# Sequence changes at the interface of an antibody Fv and PqqD

The starting design was an antibody Fv modelled against coenzyme PQQ synthesis protein D (PqqD) from Clostridium. All structures, and the effects of every mutation, were inferred by computation rather than measured.

Target sequence: MEFQNQQLVKWECNNWYIREDKLIQICTQDGGSVILNPVFSNIWVNINYEITLEELWNKVKDSVTWNQFENTIEELKLYNLIYIIDVEDEFNLIFG

Starting design: VH: EVQLVESGPSLVKPSQTLSLTCSVTGDSSTKGSWNWIRKFPGNKLEFMGYIKHKDITDYKPSLKSRISITRDTSKNQYFLQLNSVTAEDTATYYCARDSFNGGIFDGGAHYWGQGTSVTVSS VL: DIQMTQTTSSLSASLGDGITISCRASQDILGMVNWYQQKPDGTVKLLIYYMSNLASGVPSRFSGSGSGTDYSLTISNLEQEDIATYFCQQEDDNIPTFGGGTKLEIK

Structure prediction before any mutation:
């Protein structure tokens, strides 16, 4: 049960930068770009390549609400900007 | 340039279904959110609901039992159906888009139609 | 849901003046506020998104500020085309809500 709650969040798109207005701009594979709003930008930078969902929440919980956090994760996943994998599944891919 | 145009009946009888179409030109992207918003007499605005990427919808709770938002991406059209209308549904109806081309998560509705006036009266 | 209150329903100002329109949320919305302009002909456009970002094509004489529950829209150097009703809107919930609007008249 506890391992089902340990999920890693990973950047799917690694081609991004911090704009002068401090928002994140991601350059997508189709040649387009996406500008993240302030809440999404805050959460995005705290992923730092990969992080567990619980650790990510603990990093941002003083600056965003749970509803904002949950919505951000769902939206970023929906648009293929992040992906989520179970810690156990990643272990099996490496050592299987 | 993105343009949104609402169309549909200007008069609907009580208990009938209001059906409106939003026709979009200048962008065929299905990313972002496509919103229906109405303005009542007295200038109050109400967000009714949206459809977004992968046909995900959400609606104002007070409307949820009688509202439906759908789309036809081949025609670049978005539809509002509001069932069982009453005089309280008399309003100007707008379609609006929450993002510009290339930006998925910009806040607010960046593109608006001109609005279409609907009266519900017997 | 989050209630947005604009206690001033109308105000008058002279050309060239600056004005501030206030908006209060029923709970902390962390700057997730947008501002819209509705012209007398019924057309609506976004002025400010996420508290302080100017939408495309909006003059820099419009600005937004605030924190927590209290937010404001400032218009400097008023021009005739600024005659409109101004709405705040929260975007912290999945279903946004609007303030009641503030009608600006130029005297």
């Amino acid at each position: 049960m506890e391992f089902q709650n340990q999920q890693l969040v990973k950047w799917e798109c690694n081609n991004w930068y911090i704009r002068e207005d401090k928002l994140i701009q991601i350059c997508t594979q189709d040649g387009g770009s996406v500008i993240l709003n302030p809440v999404f930008s805050n959460i995005w930078v705290n992923i730092n390549y990969e992080i567990t969902l619980e650790e990510l929440w603990n990093k941002v919980k003083d600056s965003v609400t749970w509803n904002q956090f949950e919505n951000t994760i769902e939206e970023l996943k929906l648009y293929n900007l992040i992906y989520i994998i179970d810690v156990e599944d990643e272990f099996n891919l490496i050592f299987g | 340039e993105v343009q949104l145009v609402e169309s549909g009946p200007s008069l609907v009888k009580p208990s009938q279904t209001l059906s409106l179409t939003c026709s979009v030109t200048g962008d065929s992207s299905t990313k972002g959110s496509w919103n229906w918003i109405r303005k009542f007499p007295g200038n109050k605005l109400e967000f009714m609901g949206y459809i977004k990427h992968k046909d995900i919808t959400d609606y104002k709770p007070s409307l949820k039992s009688r509202i439906s938002i759908t789309r036809d991406t081949s025609k670049n059209q978005y539809f509002l159906q509001l069932n069982s209308v009453t005089a309280e549904d008399t309003a100007t109806y707008y379609c609006a888009r929450d993002s510009f081309n290339g930006g998925i998560f910009d806040g607010g509705a960046h593109y608006w139609g001109q609005g279409t006036s609907v009266t519900v009266s017997s | 849901d989050i209630q947005m209150t604009q206690t001033t329903s109308s105000l008058s100002a002279s050309l060239g003046d600056g004005i501030t329109i206030s908006c209060r949320a029923s709970q902390d919305i962390l700057g997730m506020v947008n501002w819209y302009q509705q012209k007398p002909d019924g057309t609506v456009k976004l002025l400010i998104y996420y508290m302080s970002n100017l939408a495309s094509g909006v003059p820099s004489r419009f600005s937004g500020s605030g924190s927590g529950t209290d937010y404001s829209l400032t218009i400097s150097n008023l021009e005739q085309e600024d005659i409109a009703t101004y709405f705040c809107q929260q975007e912290d919930d999945n279903i946004p809500t609007f303030g009641g609007g503030t009608k600006l008249e130029i005297k």

Residues are numbered sequentially along each chain, not by an antibody scheme, and those without a chain label belong to the target.

The heavy chain sat against the target helix carrying Glu75, Leu78 and Tyr79, where heavy-chain Lys52 formed a salt bridge with Glu75. From CDR-H3, heavy-chain Phe105 reached into a largely hydrophobic patch between that helix and the strand around Val34. The light chain lay against Asn37, Pro38 and Val39 and hydrogen-bonded to Gln68.

## CDR-H3 and the light-chain edge at Gln68

The first design carried heavy-chain Asp106Tyr, replacing an aspartate that only grazed Ile35. The prediction marked it as probably a neutral change. The tyrosine merely brushed Val34 and Ile35, so its ring apparently found little surface to bury.

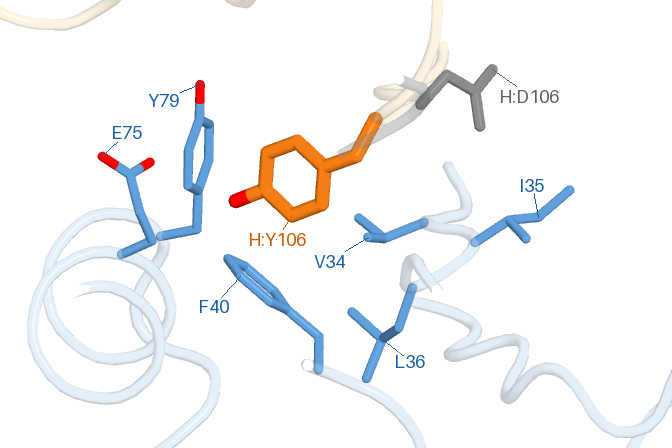
Heavy-chain Asp106Tyr near Val34 and Ile35, with the old side chain gray, the new one orange and target residues blue. Here and below, any dashes link polar atoms that lie close in one sampled model; the discussion ignores those that don't recur across predictions.

Light-chain Ile29Val and Asn94Thr altered residues in marginal contact with Gln68 and Asn71, respectively. Against the starting design, the pair likely tied on predicted binding. The valine backbone hydrogen-bonded to Gln68, light-chain Asp92 bonded to Thr65, and light-chain Met32 moved from Val39 to Gln68, adjustments that seemed to bring no net benefit.

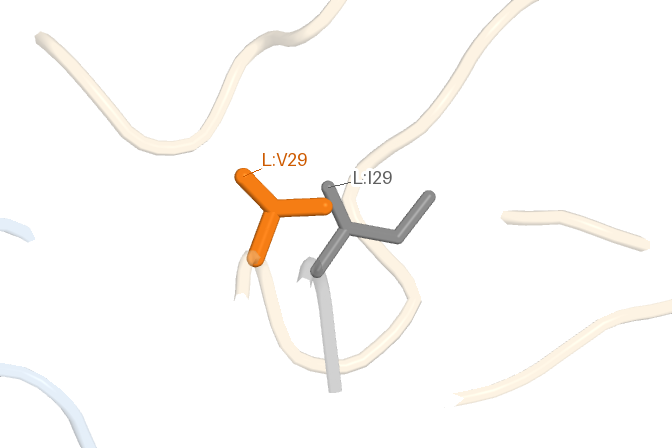
Light-chain Ile29Val, with no target residue near enough to be drawn.

Heavy-chain Gly32Val was combined with light-chain Asp92Leu. The glycine backbone had hydrogen-bonded to Tyr79, and the aspartate to Gln68. Under these mutations, computed affinity held steady. The valine made no stable contact, but the leucine backbone bonded to Gln68 and heavy-chain Phe105 gained packing against Ile35, perhaps offsetting the loss.

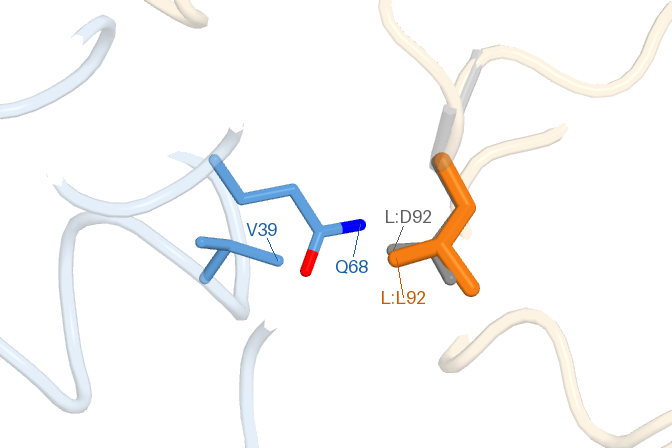
Light-chain Asp92Leu beside Val39 and Gln68, with the old binder laid onto the new pose.

Heavy-chain Gly32Pro replaced the same Tyr79-bonded glycine, alongside heavy-chain Gly102Arg at a position skimming Ser33 and Val34. This too was probably neutral in the model. The arginine formed a salt bridge with Asp30, and the heavy-chain Lys31 backbone took over the bond to Tyr79. However, the proline held no contact and heavy-chain Phe105 left Leu36, so gains and losses may have cancelled.

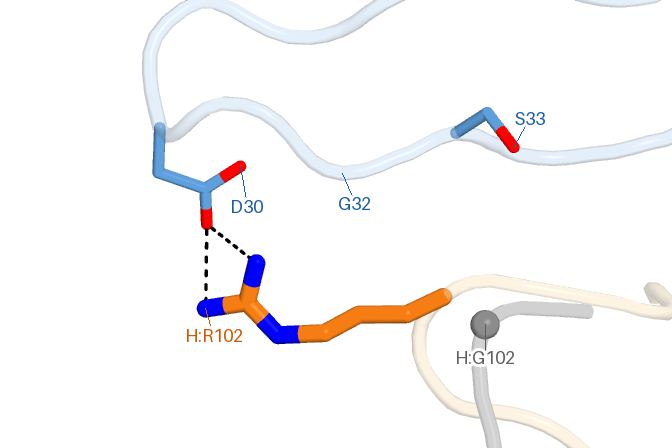
Heavy-chain Gly102Arg with target Asp30, Gly32 and Ser33.

## Leu78 and the neighbouring hydrophobic patch

Heavy-chain Lys54Arg changed a residue resting on Leu78, while light-chain Asn94Asp changed one at the fringe of Asn71. Against the starting design, still the best so far, the pair likely lost on predicted binding. The complex could not be placed reliably, so contacts could neither explain the loss nor assign it to one mutation.

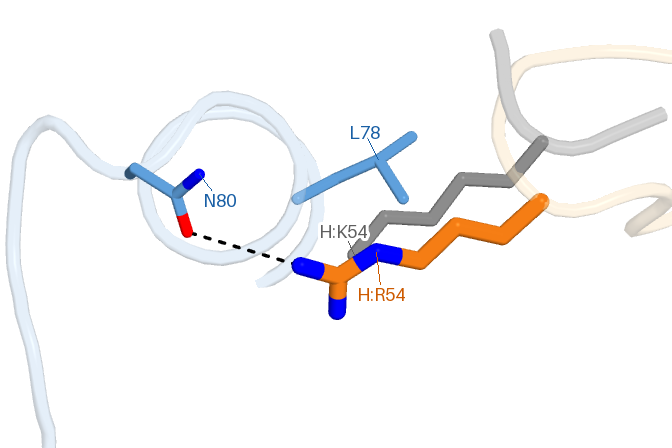
Heavy-chain Lys54Arg with target Leu78 and Asn80.

Heavy-chain Phe105Tyr added a hydroxyl to the ring lying among Val34, Leu36, Phe40, Glu75, Leu76, Tyr79 and Leu81. Expected affinity stayed about level. The tyrosine lay instead against Leu23, Ile35 and Leu36 and paired its backbone with Ile35, while heavy-chain Lys54 bonded to Leu78 and Asn80. The hydroxyl may have suited the original patch poorly, with the new contacts compensating.

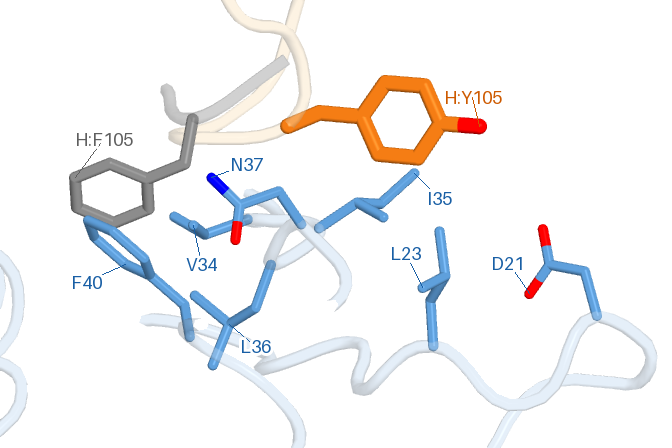
Heavy-chain Phe105Tyr among target Leu23, Ile35, Leu36 and Phe40.

Heavy-chain Lys54Trp, made alone, exchanged the flexible lysine on Leu78 for a bulky aromatic residue. The result was predicted to be a worse binder. No dependable arrangement of the complex emerged, leaving the cause unclear, although a larger hydrophobic side chain evidently did not help beside this leucine.

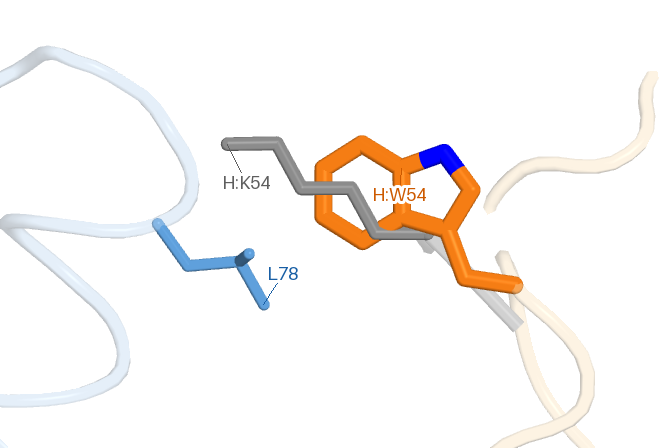
Heavy-chain Lys54Trp beside target Leu78.

## CDR-L1 and the Ser63 to Thr65 loop

Light-chain Leu30Ile altered a side chain only loosely touching Ser63, Val64 and Gln68. Against the starting design it likely won on predicted binding, and it became the best design so far. The isoleucine packed against Ser63, Val64 and Thr65, suggesting that branching nearer the backbone fitted this loop better. Farther away, the backbones of heavy-chain Gly103 and Phe105 gained hydrogen bonds to Ile35 and Asn37, respectively.

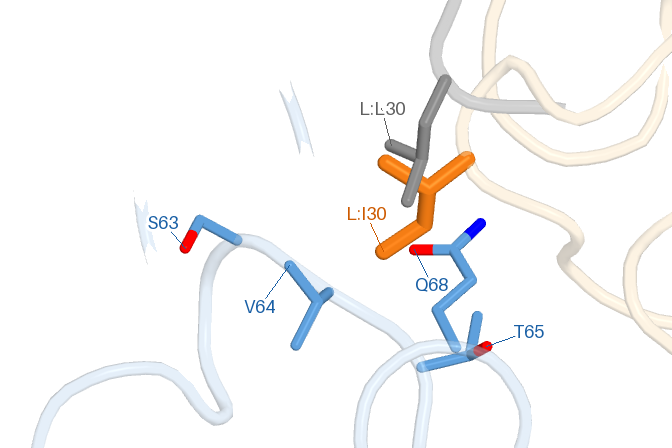
Light-chain Leu30Ile with target Ser63, Val64, Thr65 and Gln68.

## The Ile35 strand and the Glu75 helix

On this new background, heavy-chain Gly103Leu and Phe105Leu changed residues whose backbones both paired with Ile35. The phenylalanine also bonded to Asn37 and contacted Val34, Leu36, Phe40 and Tyr79. Modelled affinity fell sharply. The Ile35 pairing survived, but the Fv shifted, and heavy-chain Lys31 and Phe100 came away from Tyr79. Redistributing bulk within the loop may have unseated it.

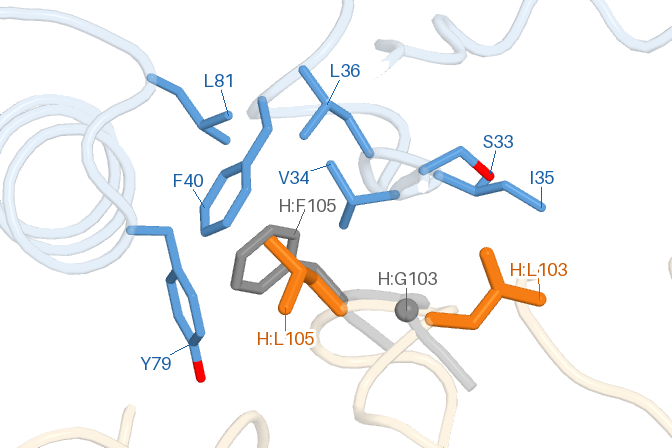
Heavy-chain Gly103Leu and Phe105Leu with target Val34, Ile35, Phe40 and Tyr79.

Heavy-chain Gly103Tyr replaced the same Ile35-paired glycine, while light-chain Asp92Gly removed an aspartate that now hydrogen-bonded to Thr65, Asn67 and Gln68. By prediction, this was probably a worse binder. In a shifted pose, the tyrosine reached Tyr79 but gave up the Ile35 bond, the new glycine bonded only to Gln68, and light-chain Ile30 lost Val64 and Thr65. Either mutation could have been responsible.

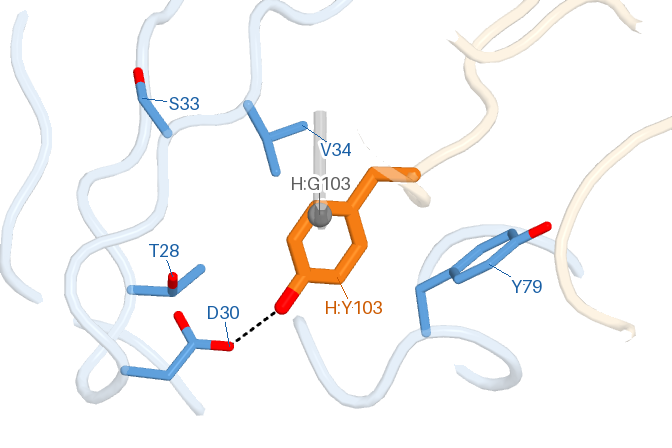
Heavy-chain Gly103Tyr near Ser33, Val34 and Tyr79, with the old binder laid onto the new pose.

Heavy-chain Lys31Ile, at a residue lying on Tyr79, was paired with heavy-chain Phe105Leu in the hydrophobic patch. Against the best design so far, the pair likely lost heavily on computed binding. The isoleucine retained Tyr79, but the Fv moved and the leucine kept only Phe40 and Tyr79. The loss of its backbone bonds to Ile35 and Asn37 plausibly contributed.

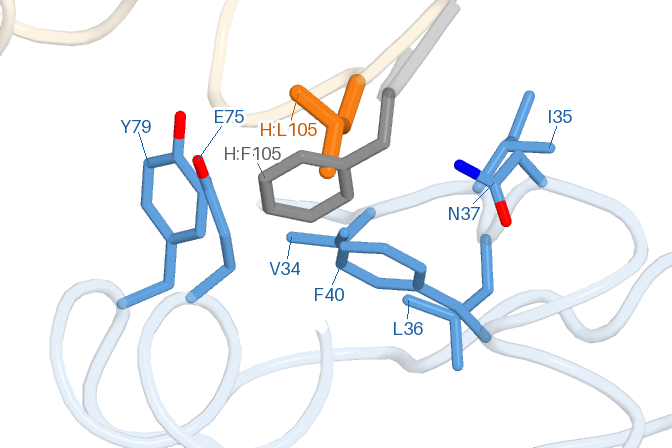
Heavy-chain Phe105Leu with target Ile35, Asn37, Phe40 and Tyr79.

Heavy-chain Ser33Tyr and light-chain Asn53Leu both replaced residues with no stable target contact. Predicted affinity rose, and both were carried forward. The tyrosine packed against Glu75 and hydrogen-bonded to it, apparently spanning a gap that serine could not, whereas the leucine only grazed Pro38. These contacts pointed to the tyrosine, though it was never tested alone. The gain came despite heavy-chain Gly103 and Phe105 losing their backbone pairing with Ile35.

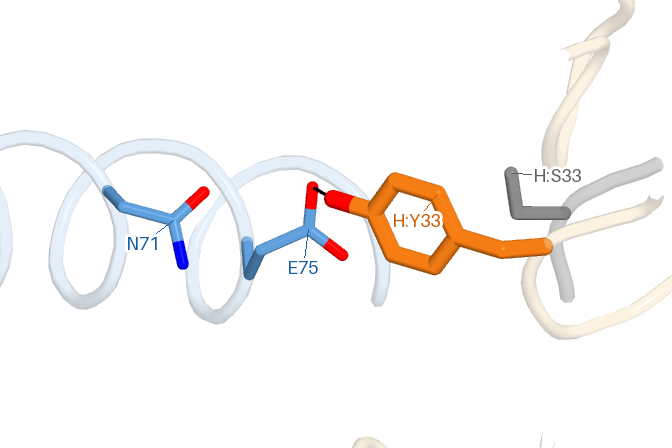
Heavy-chain Ser33Tyr with target Asn71 and Glu75.

Heavy-chain Phe105Leu was next combined with light-chain Asp92Asn. The phenylalanine now contacted Asn37 and Phe40, and the aspartate bonded to Thr65, Asn67 and Gln68. The model indicated a probably worse binder. The leucine lay on Phe40 and Tyr79, the asparagine held only Gln68, and a shift in pose cost CDR-H2 contacts with Leu78 and Tyr79. A neutral amide may have sustained the polar network less well than the carboxylate, but its effect was not isolated.

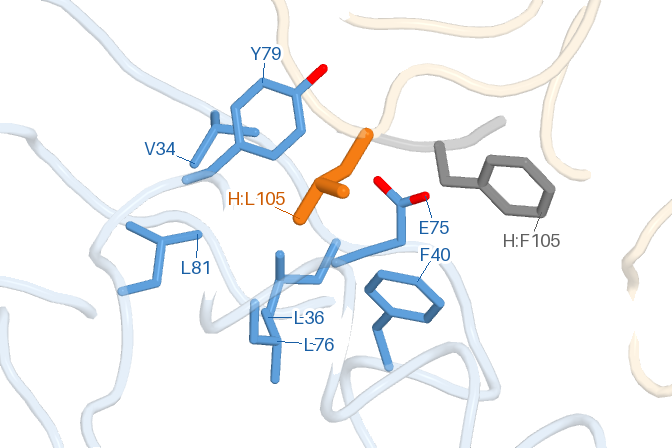
Heavy-chain Phe105Leu among target Val34, Leu36, Phe40 and Tyr79.

Another design joined heavy-chain Phe105Leu, at the same Asn37 and Phe40 contact, to heavy-chain Asp106Gly, which removed an aspartate with no lasting partner on the target. Against the best design so far it likely won on predicted binding, and both mutations were kept. The leucine packed against Leu36 and Phe40 and paired its backbone with Ile35 and Asn37. The new glycine also bonded to Asn37, heavy-chain Gly102 paired with target Ser33, and heavy-chain Lys31 gained a salt bridge with Asp30.

Because this leucine had fared poorly with other partner mutations, its value seemed to depend on context. An adjacent glycine, which permits backbone angles unfavourable to other residues, may have let CDR-H3 settle along the target strand.

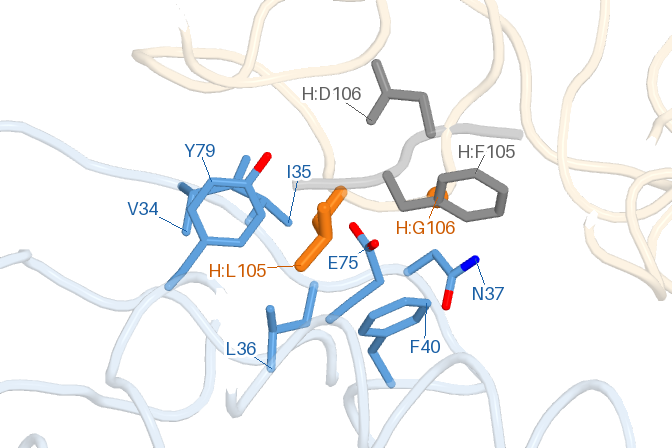
Heavy-chain Phe105Leu and Asp106Gly with target Ile35, Leu36, Asn37 and Phe40.

## The rim near Asp30, Gln68 and Tyr79

Heavy-chain Asn101Gly and light-chain Asn94Asp changed peripheral residues, the former brushing target Gly32 and Ser33 and the latter Asn71. Expected affinity dropped steeply. The glycine still skimmed target Ser33, and the aspartate made no stable contact. Light-chain Ile30 lost its bond to Gln68, and light-chain Asp92 its bond to Asn67 and its packing on Thr65. The added negative charge may have disturbed this network, though a looser CDR-H3 could also have mattered.

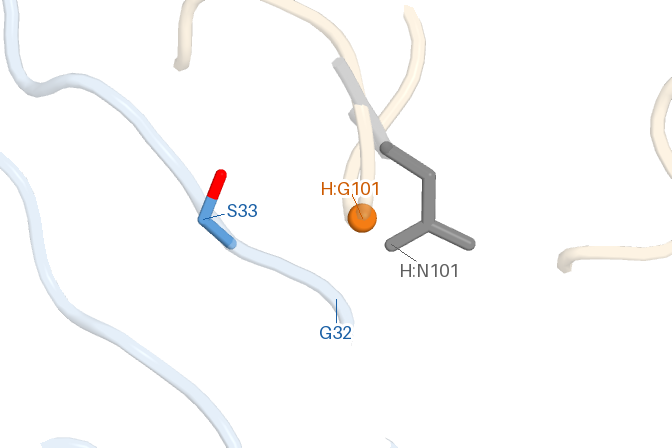
Heavy-chain Asn101Gly beside target Gly32 and Ser33.

Light-chain Asn94Asp, near Asn71, was also tried with heavy-chain Lys31Ile, which replaced the lysine bridging to Asp30 and resting on Tyr79. This was predicted to be a far worse binder. The isoleucine kept Tyr79 but could not form the salt bridge, the aspartate again found no partner, and light-chain Ile30 lost Ser63 and Gln68. Both chains may therefore have contributed.

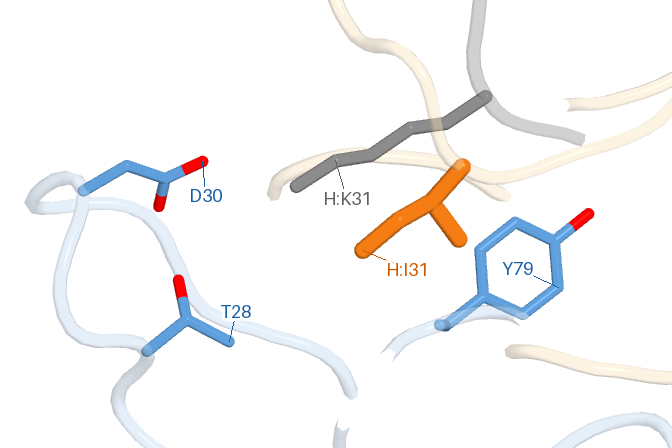
Heavy-chain Lys31Ile with target Thr28, Asp30 and Tyr79.

Heavy-chain His53Met altered a residue lying on Leu78 and Tyr79, and heavy-chain Gly106Lys one whose backbone bonded to Asn37. Against the best design so far, the pair likely lost by a wide margin on modelled binding. Both positions kept those contacts and the lysine added Phe40, but heavy-chain Leu105 lost its backbone pairing with Asn37. This fitted a role for glycine beside the leucine, without excluding a cost from the methionine.

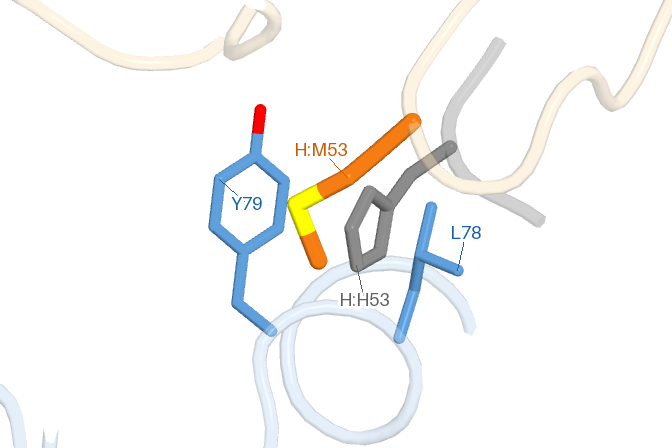
Heavy-chain His53Met with target Leu78 and Tyr79.

Heavy-chain Lys31Ile, again at the Asp30 and Tyr79 contact, was combined with light-chain Val33Leu, at a position with no regular target contact. Computed affinity went down markedly. The isoleucine retained only Tyr79, and the leucine remained out of contact. Heavy-chain Leu105 lost its bond to Asn37, and CDR-L1 loosened at Ser63 and Gln68. The missing salt bridge was a plausible cause, although the larger leucine might also have displaced its own loop.

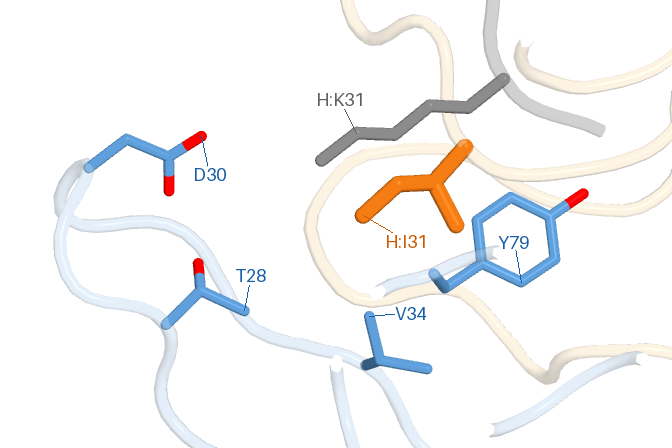
Heavy-chain Lys31Ile near target Asp30, Val34 and Tyr79.

## The interface as a whole

The best design overall combined light-chain Leu30Ile and Asn53Leu with heavy-chain Ser33Tyr, Phe105Leu and Asp106Gly. It was predicted to bind far better than the starting design, and its interface was modelled with confidence.

Final design: VH: EVQLVESGPSLVKPSQTLSLTCSVTGDSSTKGYWNWIRKFPGNKLEFMGYIKHKDITDYKPSLKSRISITRDTSKNQYFLQLNSVTAEDTATYYCARDSFNGGILGGGAHYWGQGTSVTVSS VL: DIQMTQTTSSLSASLGDGITISCRASQDIIGMVNWYQQKPDGTVKLLIYYMSLLASGVPSRFSGSGSGTDYSLTISNLEQEDIATYFCQQEDDNIPTFGGGTKLEIK

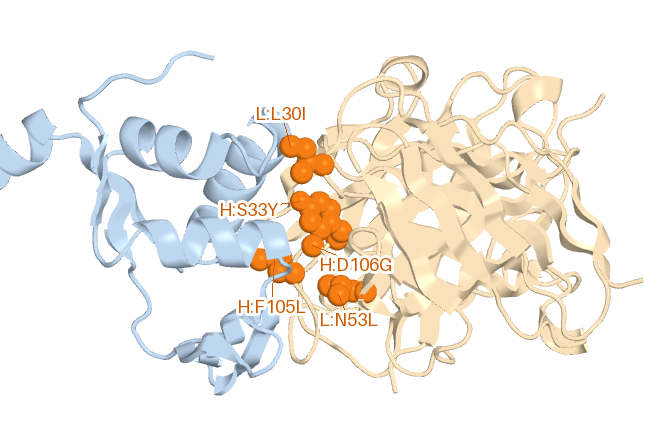
The final complex, with the target pale blue, the binder pale orange and side chains that differ from the start as orange spheres.

The predictions favoured a CDR-H3 that ran its backbone along the target from Ser33 to Asn37, with glycines at heavy-chain 102, 103 and 106 and a hydrophobic side chain at heavy-chain 105 against Leu36 and Phe40. Leucine was favoured there only when glycine followed it. On the helix, the preferred arrangement met Glu75 with hydrogen bonding and positive charge from heavy-chain Tyr33 and Lys52, and covered Leu78 and Tyr79 with heavy-chain His53, Lys54, Ile56 and Phe100. Heavy-chain Lys31 supplied both packing for Tyr79 and a charge for Asp30. On the other side, the predictions favoured the β-branched light-chain Ile30 against Ser63 to Thr65, with light-chain Asp92 bonding to Thr65, Asn67 and Gln68.

Tryptophan at heavy-chain 54 was disfavoured on its own. Bulky residues at heavy-chain 103, isoleucine at heavy-chain 31 and aspartate at light-chain 94 appeared only in designs with weaker predicted binding, as did glycine or asparagine at light-chain 92 and the heavy-chain His53Met and Gly106Lys pair. The predictions argued for avoiding these as well, with the reservation that each was tested only alongside another mutation.